Client: The target is a DNA-directed DNA polymerase from Alphaproteobacteria, possibly just one domain: MKVDFWLLDGDPVERVVTLIADKSLAEDKRVLVVAQDAGVRKAISRSLWAHRPDRFLANGEAGQTGAARQPILLSAECEAANGAPYVILADGTWPEGADSFERAFVLFPADRKDEARAIWRSLDDREGMERSFFRQEGGRWVKAA

The starting minibinder is: MKAQVQVIEKDGKYPRYKAGIVDSGLVSKVIAVSSSADKAAKEIIKKLKKEGIEVEEIQIKKI

Structure prediction before any mutation:
Amino acid sequence: MKVDFWLLDGDPVERVVTLIADKSLAEDKRVLVVAQDAGVRKAISRSLWAHRPDRFLANGEAGQTGAARQPILLSAECEAANGAPYVILADGTWPEGADSFERAFVLFPADRKDEARAIWRSLDDREGMERSFFRQEGGRWVKAA
Amino acid sequence: MKAQVQVIEKDGKYPRYKAGIVDSGLVSKVIAVSSSADKAAKEIIKKLKKEGIEVEEIQIKKI
Repeated sequence: MKVDFWLLDGDPVERVVTLIADKSLAEDKRVLVVAQDAGVRKAISRSLWAHRPDRFLANGEAGQTGAARQPILLSAECEAANGAPYVILADGTWPEGADSFERAFVLFPADRKDEARAIWRSLDDREGMERSFFRQEGGRWVKAA
Repeated sequence: MKAQVQVIEKDGKYPRYKAGIVDSGLVSKVIAVSSSADKAAKEIIKKLKKEGIEVEEIQIKKI
């Protein structure tokens, strides 16, 4: 399993989710996006729809008609009702079920660095776990660890 | 493969409608745009037929 930690330091969370989801769909990987707040999920959905005129980042809410068929599913719960192999954890948390994905992206703001470090260290004893840390330098995403 | 299509009404933007498939990242690049929801839907069906994809359902959505 791959787990990528992304420090939110310049861009809003919806922008970062959009970049990751766009790349994931280009790899033919469905995505689950987990965010507790409905307002955050709405901002993410609007960002996905507005991303680029030549892209179609189709998305829907969990529990709505057609949820199982959405390439990008937005939910308060860490459950891939759309069969997504990739999860974007937009709240900087590690919920129950996060271990069941091929790849997880933990997006955390600068004021939650200690919580992100705790999650990182909680994965130390797990075999087959590949972890990476990304931060933004001069408008570019750079692997820092 | 049978596809679900969404036709999205773009708020205040031209062209007003964008249509696309929701079932696969591979066919997410098959897109149609028009000033008419009906024309966008007809164009996406035609493009998907060329790819060997049958359309099962079309949904119109405002964002």

Consultant: Every structure and every shift in binding here is a prediction, not a measurement.

Client: For the first round, tell me whether V22A leaves the binder binding better or worse than its parent, the starting design.

Consultant: Worse, by prediction. It trims a loop side chain, but neither version docks convincingly, so contacts cannot explain the drop.

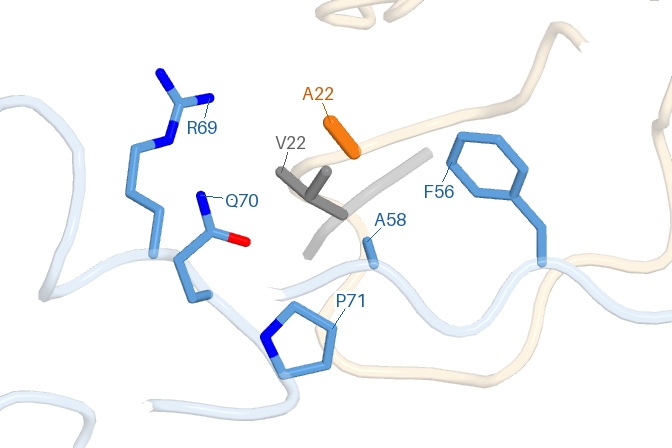
V22A near target F56, A58, R69, Q70 and P71, with the old side chain gray, the new one orange and target residues blue. These views use one predicted model apiece and draw its polar contacts as dashes; the discussion ignores those that don't recur across predictions.

Client: Might I8Y/G20A/K29R make this a weaker binder?

Consultant: Yes, a weaker one is predicted. Side chains grow in the first two strands and a loop stays positive, with still no reliable placement on the target.

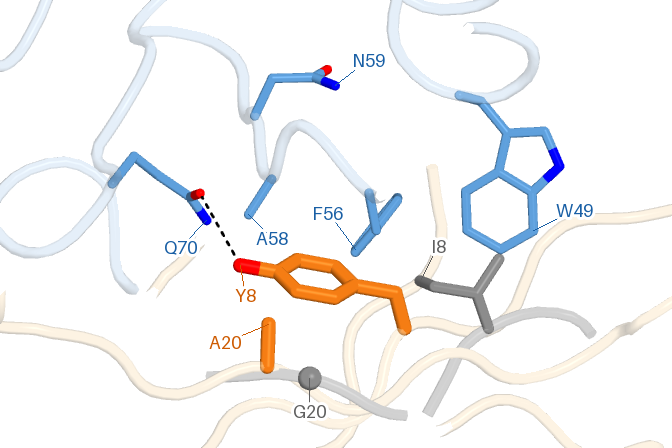
I8Y and G20A, with target W49, F56, A58, N59 and Q70.

Client: Weaker or stronger: the binder with G20D/S28G/E56D?

Consultant: Weaker, as modelled. The second strand gains an acid and two loop side chains shrink, but there is no trustworthy interface to interpret.

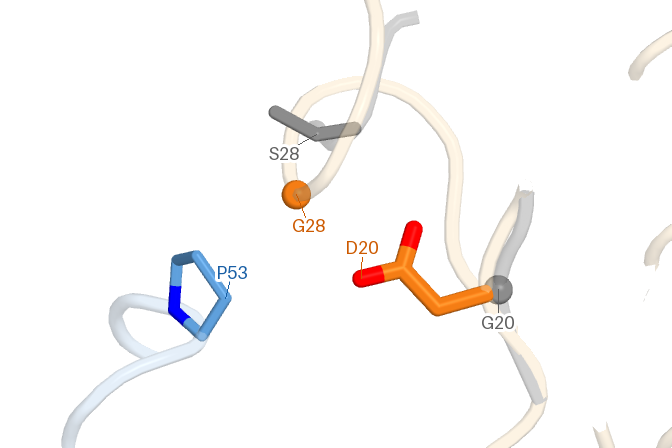
S28G and G20D near target P53, with the old binder laid onto the new pose.

Client: Does A19I/V22S/S28V retain less affinity than the parent?

Consultant: Yes, it is expected to retain less. Binder strand position 19 and loop position 28 become more hydrophobic and loop position 22 turns polar, while docking stays uncertain.

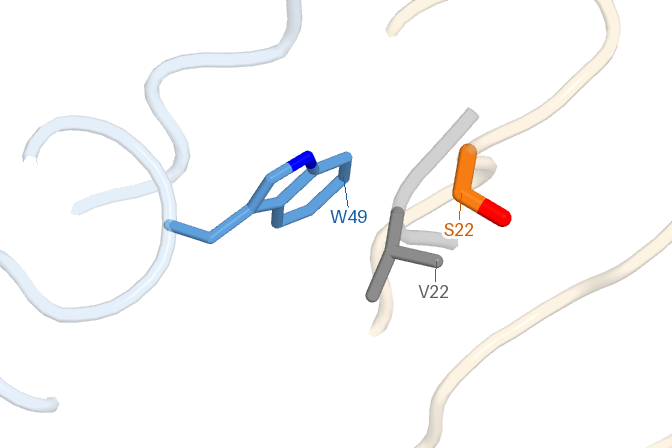
V22S near target W49, with the old binder laid onto the new pose.

Client: Sort G20T/G25N/I45V into a bin: stronger, weaker or no change.

Consultant: Weaker, in the prediction. A strand and a loop each lose a glycine and a helix residue shrinks, with no dependable contacts to explain the result. The starting design remains the parent.

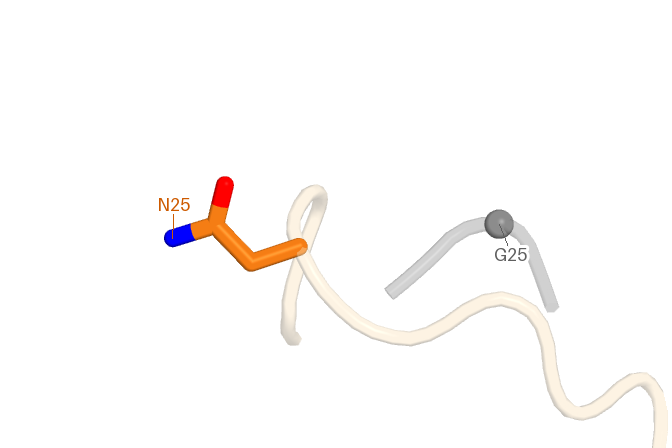
G25N, with the old binder laid onto the new pose and no target residue near enough to draw.

Client: Does Q4M weaken the interaction?

Consultant: No, the predicted interaction tightens. The binder now has a credible position, with M4 on its first strand resting against target G66 and R69. Flexible, nonpolar methionine may suit the arginine's hydrocarbon stem better than glutamine does. Q4M is carried forward.

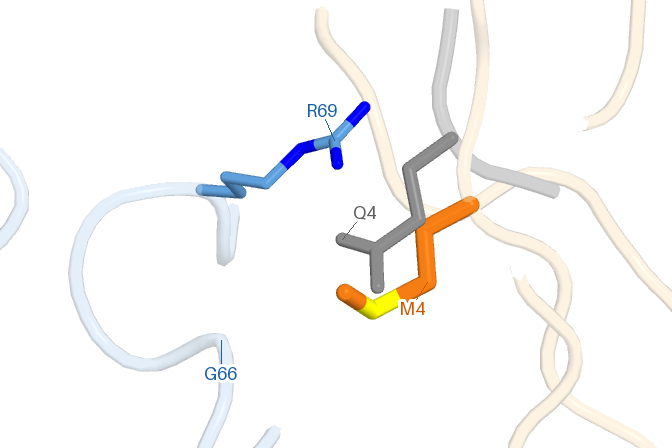
Q4M, with target G66 and R69.

Client: Is binding better or worse with K29R on this new parent?

Consultant: Neither; computed binding looks about equal. The loop lysine has no lasting partner, and the arginine lies near target R55, a like charge, at no evident cost. It is not kept.

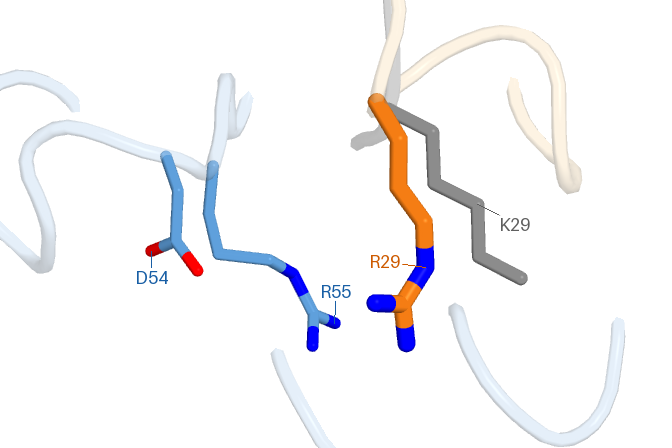
K29R, with target D54 and R55.

Client: I wonder whether K2Y/K18I/G20E makes a weaker binder.

Consultant: Yes, far weaker by prediction, with no reliable docking. In the parent's strands, K2 makes a backbone hydrogen bond with target R69, and K18 bonds to the backbone of target W49, R52 and R55. Isoleucine's side chain cannot do that, and glutamate may crowd target F56, which G20 only grazes. Their separate costs are unknown.

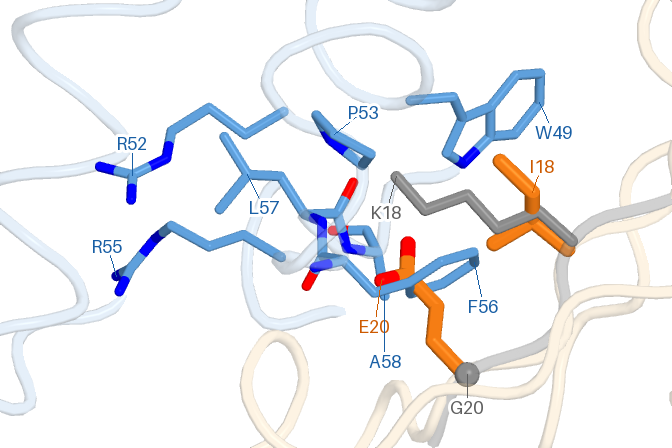
K18I and G20E laid onto the earlier design's pose, near target W49, R52, R55 and F56.

Client: Weaker or stronger with I8F/V27P/S28H?

Consultant: Predicted weaker. On the first strand, F8 keeps target W49 and F56 and adds N59. But the mutated loop loses its contact with target P71 and its backbone hydrogen bond with F56, while binder Q6 loses its hydrogen bond to target W49. Such losses plausibly outweigh the added packing.

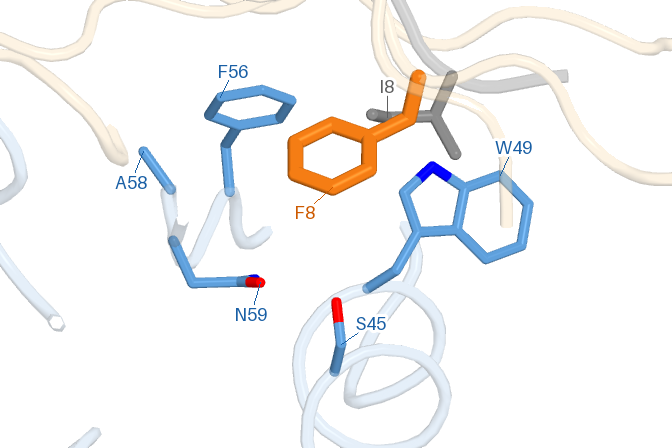
I8F, with target W49, F56, A58 and N59.

Client: Does V22F/D23S/I31N hold less affinity than the parent?

Consultant: Yes, much less is expected, and the placement becomes uncertain. Parent V22 lies against target A58 and Q70, its loop neighbor D23 forms a salt bridge with target R69, and I31 on the third strand meets target D54, R55 and F56. Added bulk, lost charge or lost hydrophobic packing could each be responsible.

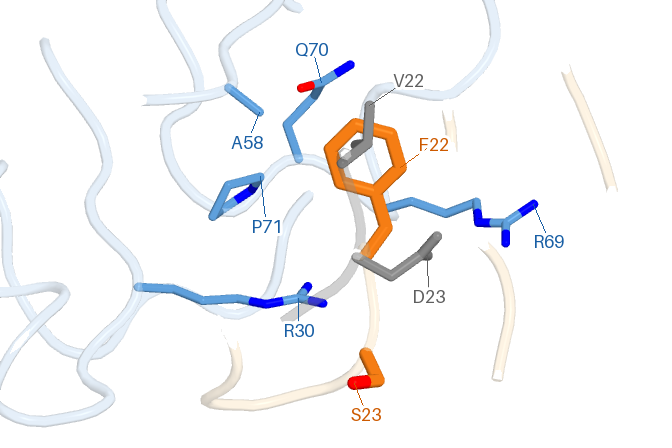
V22F and D23S laid onto the earlier design's pose, near target A58, R69, Q70 and P71.

Client: Which bin for I8A/K18H/I63L: stronger, weaker or no change?

Consultant: Stronger, as modelled. Binder A8 still touches target W49 and F56. H18 gives up lysine's hydrogen bonds but sits against target P53 and F56, and terminal L63 keeps target R46 while leaving W49. These contacts do not clearly explain the gain, and no mutation can take sole credit. All three join the parent.

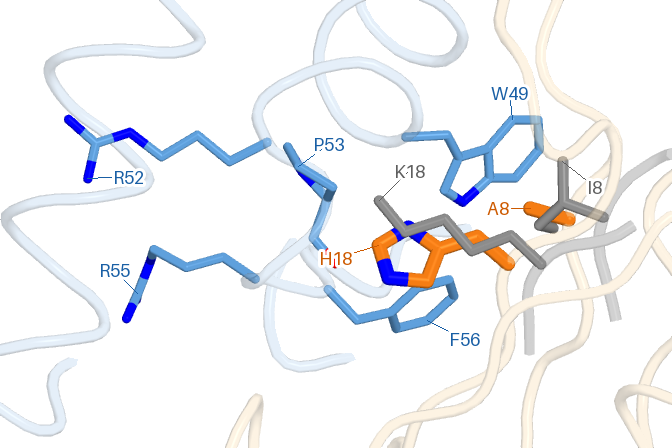
K18H and I8A, with target W49, R52, P53, R55 and F56.

Client: Does K61V weaken the interaction?

Consultant: Yes, it is predicted to. Either side chain on the fourth strand contacts target W49, but binder Q6 loses its hydrogen bond to W49 and its contact with target A58. New bonds from binder K10 to the target backbone apparently do not compensate. The long lysine may help hold the arrangement around the tryptophan.

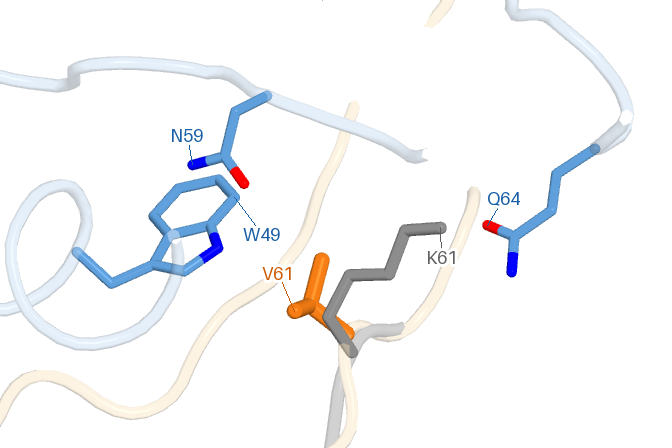
K61V, with target W49, N59 and Q64.

Client: Tell me whether D23G binds better or worse than the parent.

Consultant: Far worse, by prediction. The loop's salt bridge to target R69 disappears, along with any convincing docking. This lone mutation suggests that the charge pair is an anchor, though glycine may also loosen the loop.

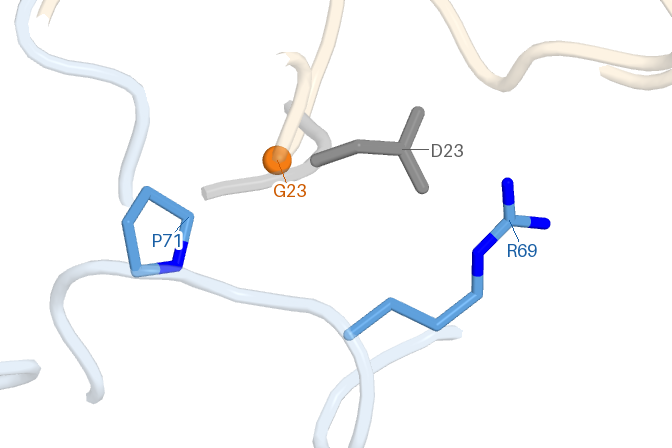
D23G, with target R69 and P71.

Client: Might K29R/K61V/K62E make a weaker binder?

Consultant: Yes, a much weaker one in the prediction. Binder loop positions 29 and 62 have no stable partner before or after. V61 still meets target W49, but binder Q6 again loses its hydrogen bond there, and H18 leaves target P53. The drop exceeds that of K61V alone, so the other mutations probably contribute.

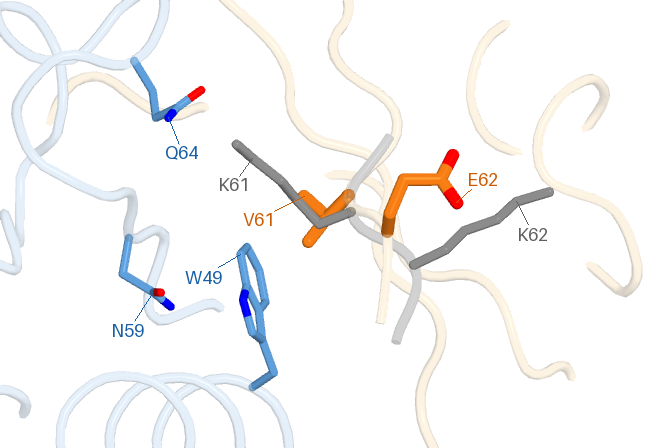
K61V and K62E, with target W49, N59 and Q64.

Client: Weaker or stronger: M4Y/V22Y/S24E?

Consultant: Far weaker, as computed, with no settled position. Parent M4 and V22 both lie against target R69, V22 also meets Q70, and S24 brushes target D28 and R30. The tyrosines may be too bulky, or target D28 may repel the glutamate.

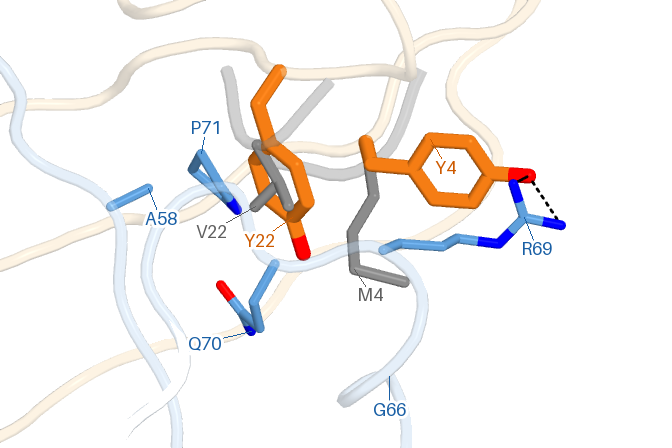
V22Y and M4Y, with target A58, G66, R69, Q70 and P71.

Client: Does I31R retain less affinity?

Consultant: Yes, far less predicted affinity. The isoleucine rests against target D54, yet arginine yields no dependable docking despite that nearby acid. This strand position seems to need compact hydrophobic packing, which also fits the round containing I31N.

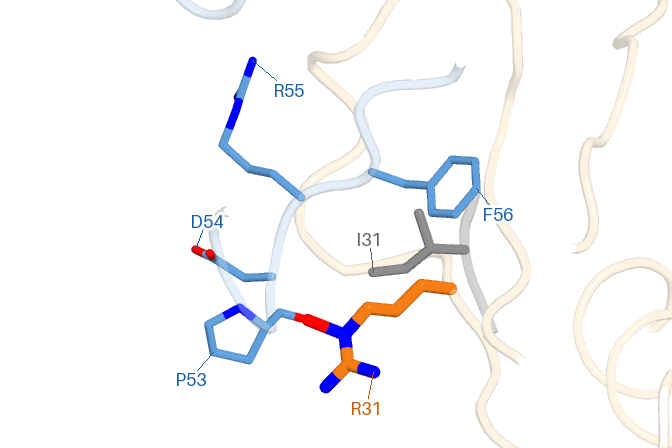
I31R, with target P53, D54, R55 and F56.

Client: Sort Q6H/G20M/V27W: stronger, weaker or no change?

Consultant: Much weaker, as modelled, with no credible placement. Parent Q6 hydrogen-bonds to target W49 and the N59 backbone, and histidine may not reach both. Larger side chains could also crowd target F56, beside binder G20, and target P71, beside binder V27. This round cannot separate those effects.

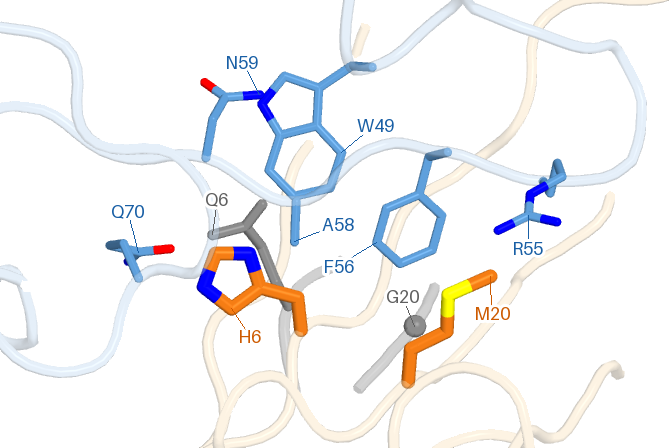
Q6H and G20M, with target W49, F56, A58 and N59.

Client: Does K2E/K10V/E56D weaken the interaction?

Consultant: No, the predicted interaction tightens greatly. Loop residue V10 settles against target A50, which lysine only skimmed. D56 preserves the salt bridge to target R69, and E2 has no lasting contact where K2 grazed that arginine. Binder S28 and V30 gain backbone hydrogen bonds with target F56 and D54, respectively, although I31 loses its contact. Less positive charge may suit this arginine-rich surface, but no mutation is isolated. All three are kept.

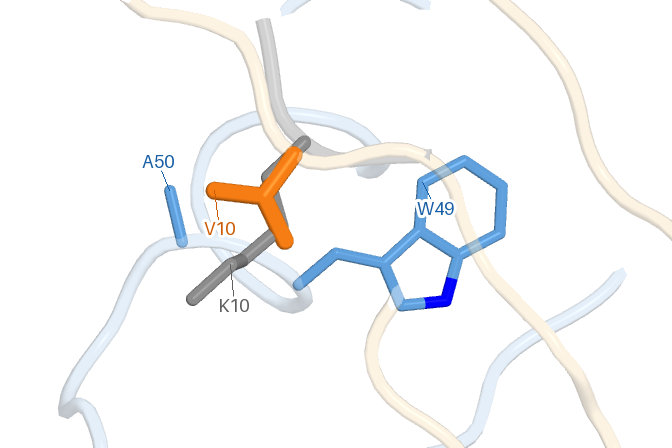
K10V, with target W49 and A50.

Client: Which design is best overall?

Consultant: The one with K2E/Q4M/I8A/K10V/K18H/E56D/I63L, predicted to bind far better than the start, with a confidently modelled interface: MEAMVQVAEVDGKYPRYHAGIVDSGLVSKVIAVSSSADKAAKEIIKKLKKEGIEVDEIQIKKL

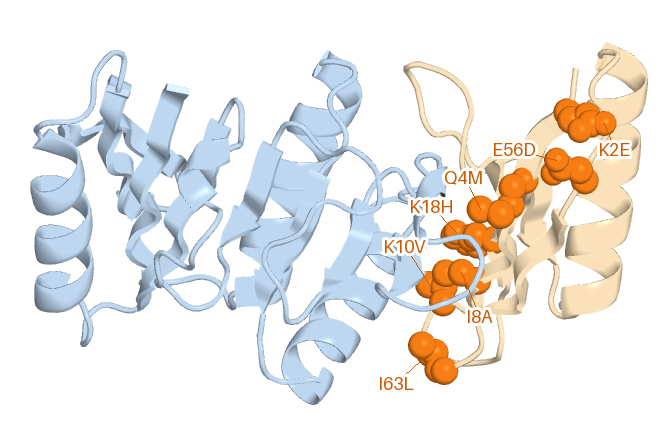
The final complex, with the target pale blue, the binder pale orange and side chains that differ from the start as orange spheres.

Client: What does this target want from a binder?

Consultant: The predictions favor surrounding target R69 with acids, at binder D23, D56 and E57, and with a flexible nonpolar M4. Nearby, compact V22 fits against target A58 and Q70, while Q59 hydrogen-bonds to target Q70 and the T65 backbone.

Around target W49 and F56, they favor hydrogen-bonding Q6 and long K61, with small A8 and the H18 ring supported only in combination. Nonpolar V10 and L63 meet target A50 and R46, and the binder backbone at 28 and 30 pairs with the target's own.

They argue against removing the acid at binder position 23, putting arginine at 31 or shortening K61 to valine. Less certainly, since those mutations come in groups, they disfavor replacing G20 or placing bulky aromatics at 4, 8, 22 or 27.